# Substitutions in a nanobody modelled against a phage homing endonuclease

The starting design is a 118-residue nanobody (VHH) that sits across the strands and adjoining loops of its target, a homing endonuclease from unclassified Caudoviricetes. All structures and outcomes here are computed, and none comes from measurement.

Target sequence: MQSHSDIKQFIYGGKAIFTLRSRKTSTRYTFKVKKKSDECFFVSYLVGPGHYEYIGTIMGRRGQRFFRTTSKSKVTMESTPVKAFKWSLDQFECGHLPADLEFFHEGRCAKCARPLTVPESIKTGFGPECAKSRYACN

Starting nanobody: QVQLVETGGGLVQPGGSLKLSCAASGSSFGLNDSGWYRQAPGKQRELVATMIGRSAIISEDSVKGRFTISRDNAKNTVYLQMNSLKPEDTAVYYCNAEFEGNDGVDYWGQGTQVTVSS

Backbone model:
Amino acid sequence: MQSHSDIKQFIYGGKAIFTLRSRKTSTRYTFKVKKKSDECFFVSYLVGPGHYEYIGTIMGRRGQRFFRTTSKSKVTMESTPVKAFKWSLDQFECGHLPADLEFFHEGRCAKCARPLTVPESIKTGFGPECAKSRYACN
Amino acid sequence: QVQLVETGGGLVQPGGSLKLSCAASGSSFGLNDSGWYRQAPGKQRELVATMIGRSAIISEDSVKGRFTISRDNAKNTVYLQMNSLKPEDTAVYYCNAEFEGNDGVDYWGQGTQVTVSS
């Protein structure tokens, strides 16, 4: 995935698991974005093997989505993974993929979270059946 | 073979209480995200309450103060205590759970009917 549009399609796919990494520092954080509705997505970050901690919620309509921590977050906007996520999402929503920001999926479909096993699906981030509906954000 | 089995549904009068249980089996890992959804006839399935990871609890506004989600990690069991039940709570209630070590993949129970009627 190499465009902000492809990245957003993945992030909003329903059950996205992905990693953001700096090309300059190699600092990386892994996130899980789970869809509740078209206007609400729950965001967690990986704090240990298989363990995610809720950090906040993506809100807003398509094309105007934004991330905020909520009263249920165990972290604040001062937390480094939270700042990295919010900054990255804001860049993607503004139509920009920063040159030093890398995006990787974790080998699972953005919609159903099942393992991706064929080269075309690994490239797109969606399994064959899920790829048919991934363009809902167009 | 992961299996989620809901129990505790039934017929209850308005104002009454029920406690739902969802027992998980067939996984060597503990529960991750887990919670309860419901589907009334002719409506889409909706979130009732969920526990994200081991700590964050998110409930829908319509059930806040009346429904409490909890879980017993030693038994891999999720509970929903439902108090002050209303006719509009009538639905099939479904357990949903993810397990540690299989991130993002979730499982559904077959559902238990809750009917609130005078």

Numbering is sequential along each chain, without an antibody scheme. Acidic binder residues form salt bridges with target lysines: Asp33 (CDR1) and Glu98 (CDR3) with Lys32 and Lys34, Glu60 (framework) with Lys36, and Asp106 (CDR3) with Lys15. In CDR2, Ile52 and Ile58 rest against target Phe42 and Tyr54, and Ala56 against Tyr54, while framework Leu47 meets target Lys36 and Phe42. Binder Asn32, Glu100 and Asp103 hydrogen-bond to the target's Gly50 backbone, His51 and Tyr52, respectively, and binder Val105 contacts target Ala113.

Each variant is made from, and compared with, the best design so far, called the incumbent.

## 1. Asp103Ser + Gly104Ala

Asp103Ser + Gly104Ala is predicted to destabilize the complex. In the starting CDR3, Asp103 lies against target Tyr52 and hydrogen-bonds to it, while Gly104 grazes target Lys15, Ile17 and Ala113. The variant cannot be placed reliably, so contacts do not show which substitution is responsible.

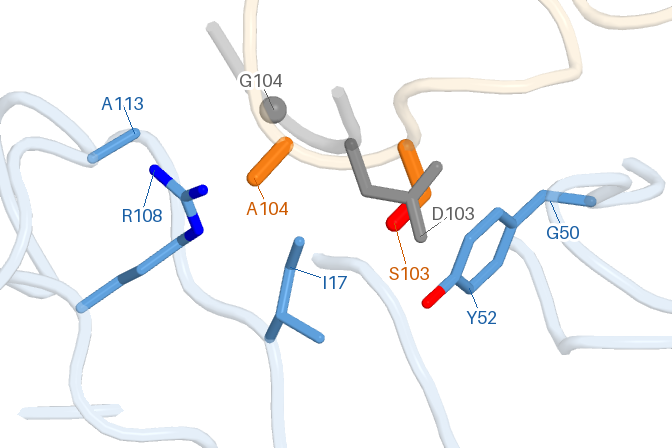
Asp103Ser + Gly104Ala near target Ile17, Tyr52 and Ala113, with old side chains gray, new ones orange and target residues blue. In every panel, a dashed line is a polar contact in that particular model; the text goes by what most predictions agree on, which may be fewer bonds.

## 2. Ala56Ile + Asp103Thr

With Ala56Ile + Asp103Thr, predicted affinity falls. Branched side chains replace the small CDR2 alanine against target Tyr54 and the CDR3 aspartate bonded to target Tyr52. Crowding or a lost hydrogen bond could contribute, but the variant's position is too uncertain to tell.

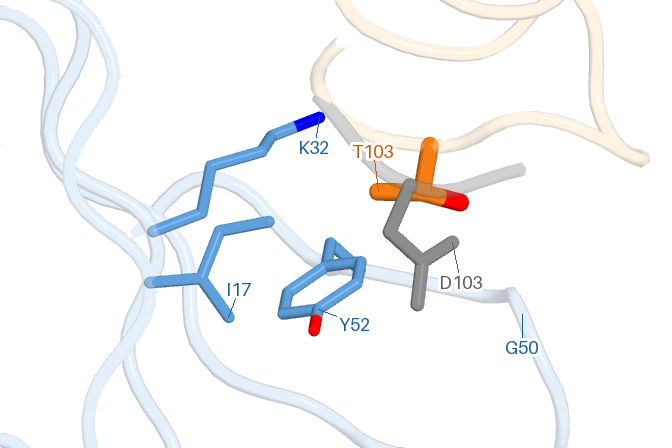
Asp103Thr with target Ile17, Lys32, Gly50 and Tyr52.

## 3. Gly53Ile + Glu98Tyr

Gly53Ile + Glu98Tyr makes the modelled interaction much weaker. Binder Gly53 only brushes target Tyr52, whereas Glu98 pairs with target Lys32 and Lys34. No dependable pose emerges. Losing the negative charge is a plausible cause, although isoleucine could also strain CDR2.

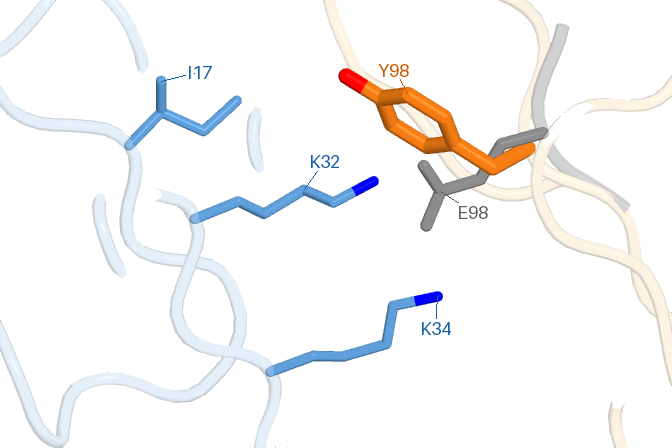
Glu98Tyr laid onto the incumbent's pose, with target Ile17, Lys32 and Lys34.

## 4. Ile52Leu

With Ile52Leu, predicted affinity rises sharply. This CDR2 side chain lies against target Phe42 and Tyr54 both before and after. Leucine branches farther from the backbone than isoleucine, which may let the same hydrophobic volume fit the rings better. Elsewhere, binder Asp103 leaves target Tyr52 for Arg108. The variant becomes the incumbent.

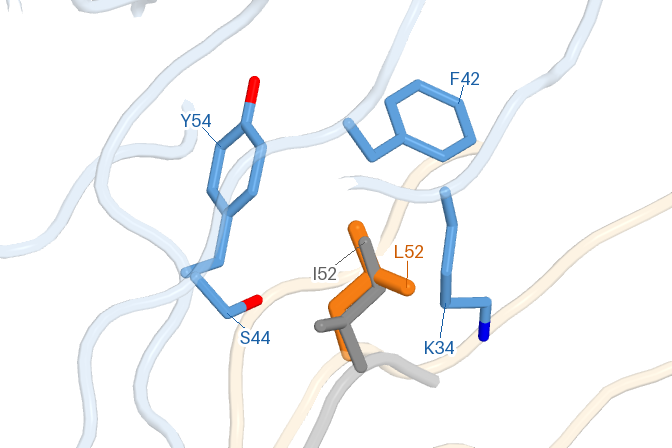
Ile52Leu with target Lys34, Phe42, Ser44 and Tyr54.

## 5. Asp33Leu + Gly104Arg

Asp33Leu + Gly104Arg is predicted to destabilize the complex greatly. CDR1 loses the carboxylate that pairs with target Lys32 and Lys34, and CDR3 gains a positive charge where glycine skims target Lys15. Either could suit this basic surface poorly, but there is no reliable pose to confirm it.

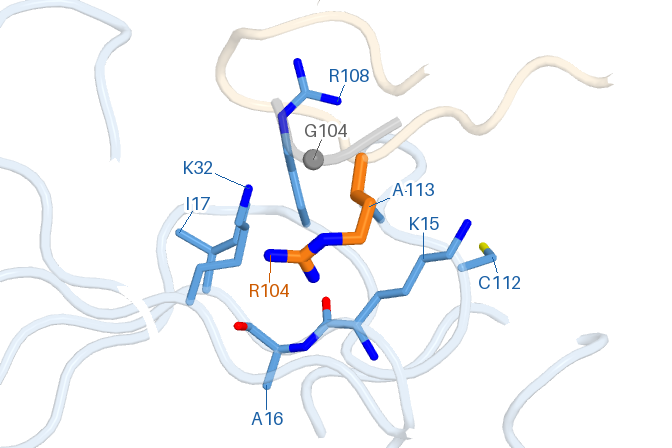
Gly104Arg laid onto the incumbent's pose, with target Lys15, Ile17, Arg108 and Ala113.

## 6. Asp33Trp + Gly104Val

For Asp33Trp + Gly104Val, predicted affinity falls steeply. Tryptophan cannot reproduce the aspartate's salt bridges to target Lys32 and Lys34, and valine adds bulk near target Ile17. The binding geometry is again unresolved. The missing acid is a likely shared cause in this variant and the previous one, though neither isolates it.

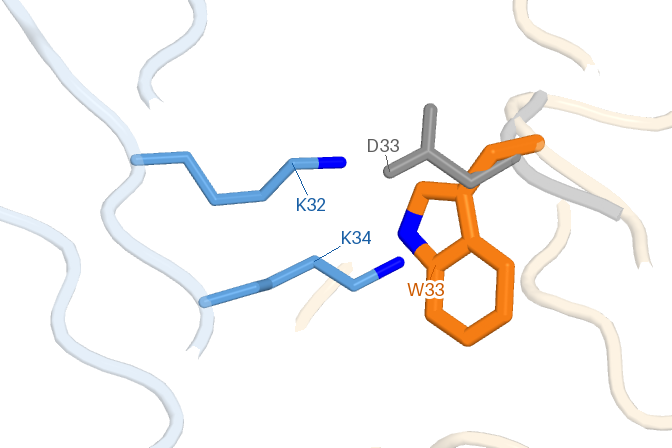
Asp33Trp laid onto the incumbent's pose, with target Lys32 and Lys34.

## 7. Asn32Tyr + Asp103Ser

With Asn32Tyr + Asp103Ser, the modelled interaction gets much weaker. The incumbent's Asn32 makes only glancing contact with target Lys32, Gly50 and Tyr52. Tyrosine there leans on target His51 and Tyr52 and bonds to the Tyr52 backbone, while binder position 103 trades target Arg108 for Tyr52. These seemingly useful contacts do not explain the loss.

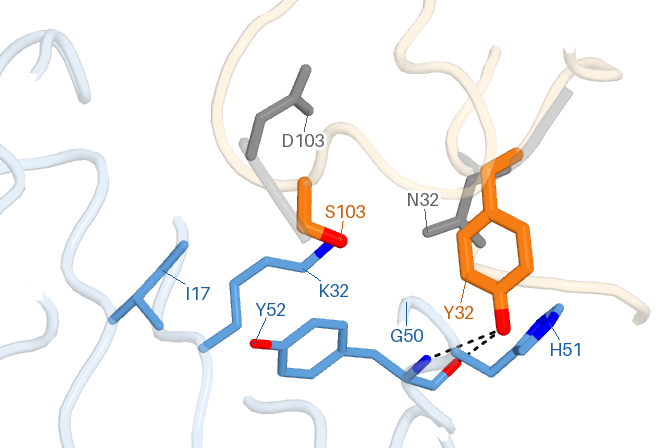
Asn32Tyr + Asp103Ser near target His51 and Tyr52, with the old binder laid onto the new pose.

## 8. Gly53Ile + Ile58Leu

Gly53Ile + Ile58Leu brings a large fall in predicted affinity. In the incumbent's CDR2, Gly53 is at the edge of target Tyr52 and Ile58 contacts target Phe42, Tyr54 and Lys72. The new contacts cannot be assigned with confidence. Gly53Ile also appears in variant 3, suggesting that the loop needs glycine's backbone freedom, but its effect is not isolated.

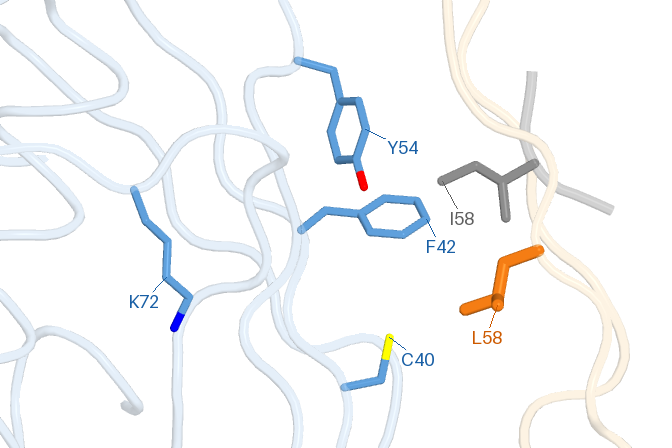
Ile58Leu with target Cys40, Phe42, Tyr54 and Lys72.

## 9. Asn32Ile

Asn32Ile is predicted to destabilize the complex severely. Like asparagine, isoleucine at this CDR1 position only grazes target Lys32 and Gly50. The faint contact with target Tyr52 disappears, and binder Asp103 loses target Arg108. These changes hardly explain so large an effect, though the site may prefer a compact polar side chain.

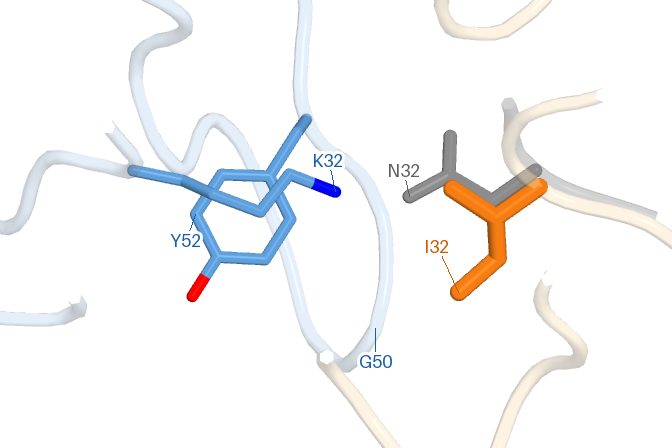
Asn32Ile with target Lys32, Gly50 and Tyr52.

## 10. Leu52Ser + Asn102Asp

Leu52Ser + Asn102Asp weakens the modelled interaction. Serine still meets target Phe42 and Tyr54, while CDR3 position 102 loses its light touch on target Arg108. The nanobody shifts: its Asp33 exchanges target Lys32 for Lys36, and its Arg54 leaves target His51. Serine's smaller, polar surface probably covers the rings less well, although Asn102Asp may contribute.

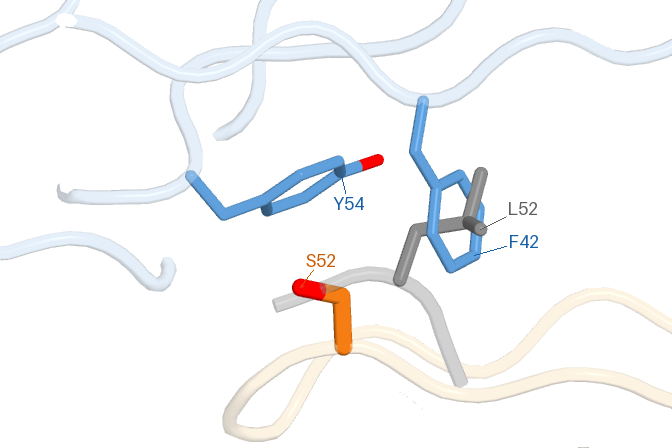
Leu52Ser near target Phe42 and Tyr54, with the old binder laid onto the new pose.

## 11. Asp103Gly

Asp103Gly is predicted to stabilize the complex. The CDR3 aspartate rests against target Arg108, whereas glycine merely brushes target Ile17, Arg108 and Ala113. The added contacts are in CDR1, where Asn32 now lies against target Tyr52 and hydrogen-bonds to its backbone and to target His51. Removing the side chain may let both loops settle more favorably. Gly103 joins Leu52 in the incumbent.

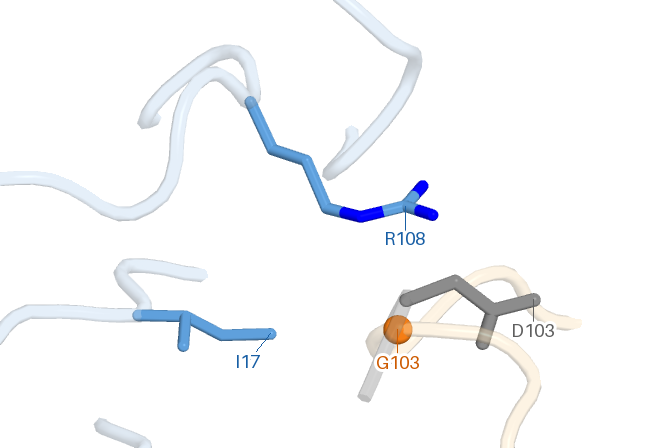
Asp103Gly with target Ile17 and Arg108.

## 12. Gly104Asp

With Gly104Asp, predicted affinity falls. The CDR3 aspartate keeps the backbone hydrogen bond that glycine now makes to target Lys15, contacts target Ile17 and forms a salt bridge with target Arg108. However, binder Asn32 and Glu100 lose their hydrogen bonds to target His51. The local gain appears to cost more elsewhere.

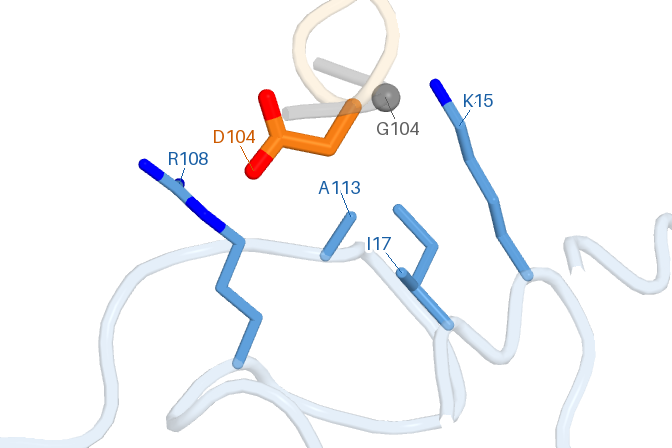
Gly104Asp with target Lys15, Ile17, Arg108 and Ala113.

## 13. Asp33Asn

Asp33Asn makes the modelled interaction far weaker. The salt bridges from this CDR1 position to target Lys32 and Lys34 vanish, and the nanobody docks differently, with Asn33 hydrogen-bonded to target Tyr45 and the Leu46 backbone. Because asparagine is similar in size but neutral, charge seems decisive, consistent with the leucine and tryptophan variants.

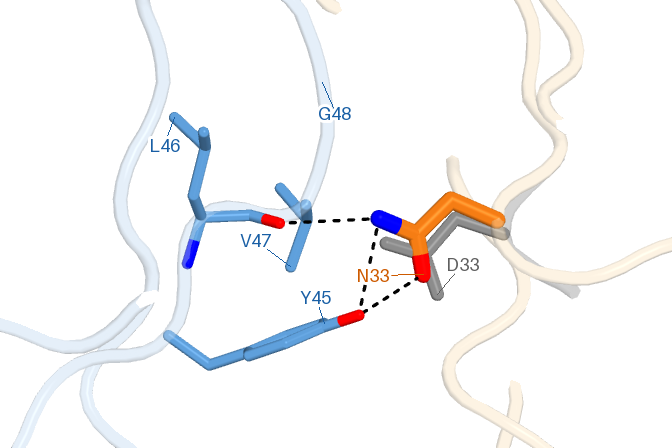
Asp33Asn near target Tyr45 and Leu46, with the old binder laid onto the new pose.

## 14. Gly101Tyr + Gly103Thr

Gly101Tyr + Gly103Thr leaves predicted affinity essentially unchanged. In CDR3, Tyr101 retains the backbone hydrogen bond to target Gly50, lies along target Pro49 and Gly50, and bonds to the Pro49 backbone. Binder Thr103 reaches target Ile17 and Tyr52. Meanwhile, target Lys15 loses the incumbent's salt bridge from Glu98 and backbone bond from Gly104. Gains and losses may cancel, and the incumbent stays.

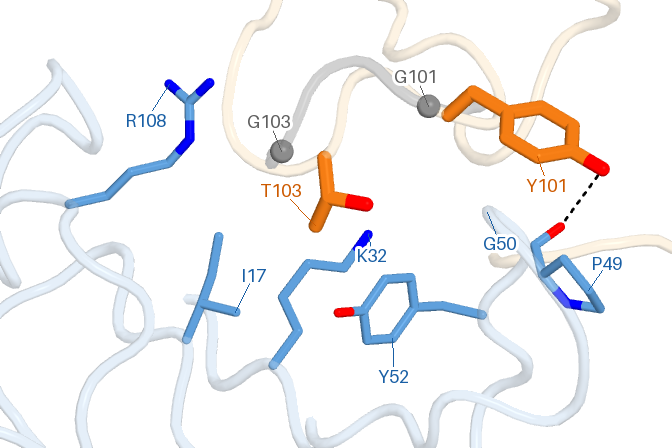
Gly101Tyr + Gly103Thr with target Ile17, Pro49, Gly50 and Tyr52.

## 15. Asn102Ser

With Asn102Ser, the modelled interaction stays about as strong. Either side chain only skims target Arg108, suggesting that this CDR3 position is peripheral. Binder Ile58 gains contact with target Lys72, while binder Glu98 and Gly104 lose their bonds to target Lys15. The substitution is not carried forward.

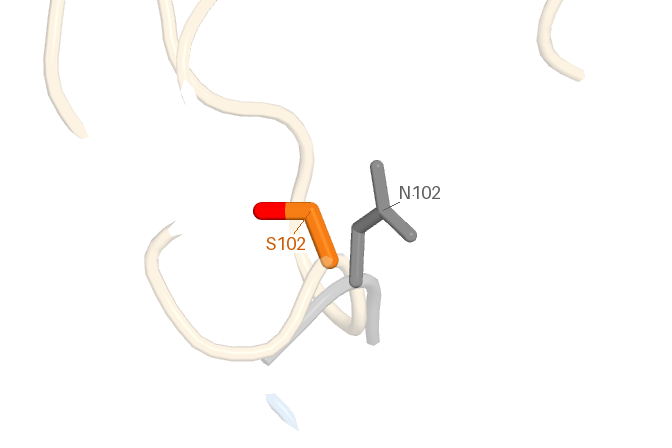
Asn102Ser, with no target residue near enough to be drawn.

## 16. Ile58Phe + Gly104Ala

Ile58Phe + Gly104Ala strengthens the modelled interaction. In CDR2, phenylalanine keeps the contacts with target Phe42 and Tyr54 and extends to target Lys72, which also bonds to the backbone of binder Ile57. In CDR3, alanine nestles against target Lys15, Ile17 and Lys32 in place of glycine's backbone bond, and binder Glu98 loses its salt bridge to Lys15.

Fuller nonpolar contact may explain the gain. Neither substitution can be credited alone, since the earlier loss with Gly104Ala involves a different partner and background. Both enter the incumbent.

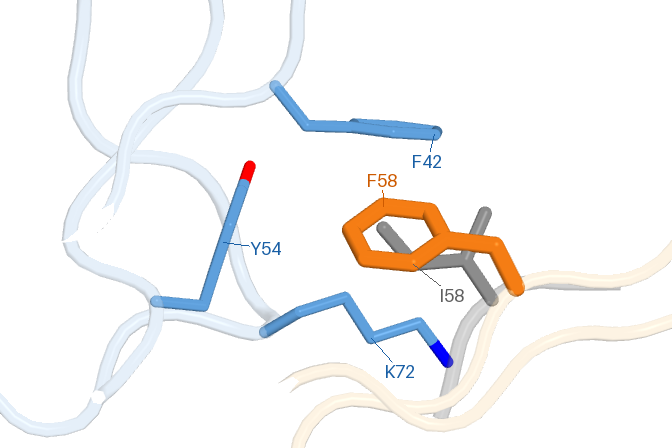
Ile58Phe with target Phe42, Tyr54 and Lys72.

## 17. Asn32Tyr + Phe58Tyr

Asn32Tyr + Phe58Tyr is predicted to destabilize the complex strongly. Binder Tyr32 bonds to the backbone of target Tyr52 and Glu53 but lacks asparagine's bond to target His51. Binder Tyr58 keeps target Phe42 while losing Tyr54 and Lys72. As the nanobody shifts, its Arg54 loses contacts with target His51 and Glu53, and its Ile57 with target Lys72. Either enlarged side chain could drive the displacement.

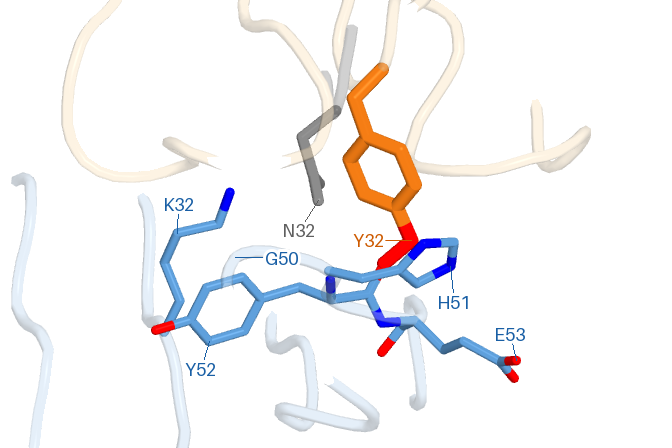
Asn32Tyr with target His51, Tyr52 and Glu53.

## The resulting design

The best design is variant 16, which carries Ile52Leu + Ile58Phe + Asp103Gly + Gly104Ala. Its predicted affinity is far above that of the start, and its interface is modelled with confidence.

Final nanobody: QVQLVETGGGLVQPGGSLKLSCAASGSSFGLNDSGWYRQAPGKQRELVATMLGRSAIFSEDSVKGRFTISRDNAKNTVYLQMNSLKPEDTAVYYCNAEFEGNGAVDYWGQGTQVTVSS

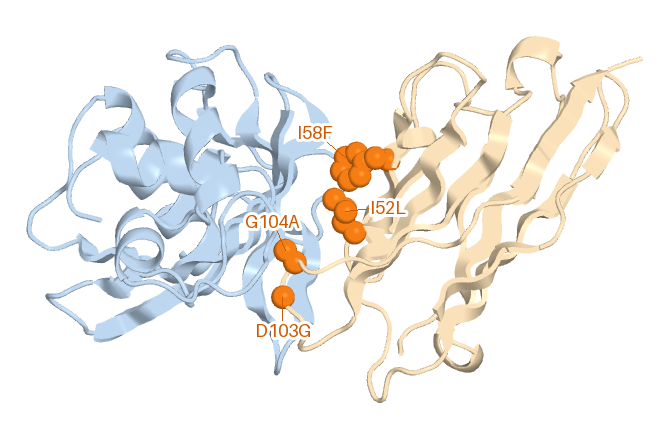
The whole final complex, with the target pale blue, the binder pale orange and side chains that differ from the start as orange spheres.

## What this target wants from a binder

The predictions favor acidic side chains facing the target's lysines: binder Asp33 and Glu98 at target Lys32 and Lys34, Glu60 at Lys36, and Asp106 at Lys15. The evidence is clearest for Asp33, while Glu60 and Asp106 are supported by contacts alone. Target Phe42 and Tyr54 appear to call for well-fitted hydrophobic partners, here leucine at binder position 52 and phenylalanine at 58.

Around target Gly50, His51 and Tyr52, the favored design supplies hydrogen bonds from binder Asn32, Glu100 and the Gly101 backbone. Small residues suit binder positions 103 and 104, although 101 to 103 tolerate some change.

The predictions argue against neutralizing binder Asp33, replacing Asn32 with a bulkier residue, or putting aspartate at 104. Evidence from paired substitutions also cautions against isoleucine at 53, serine at 52, and tyrosine at 58 or 98. An added contact is not necessarily favored, especially when it displaces existing ones.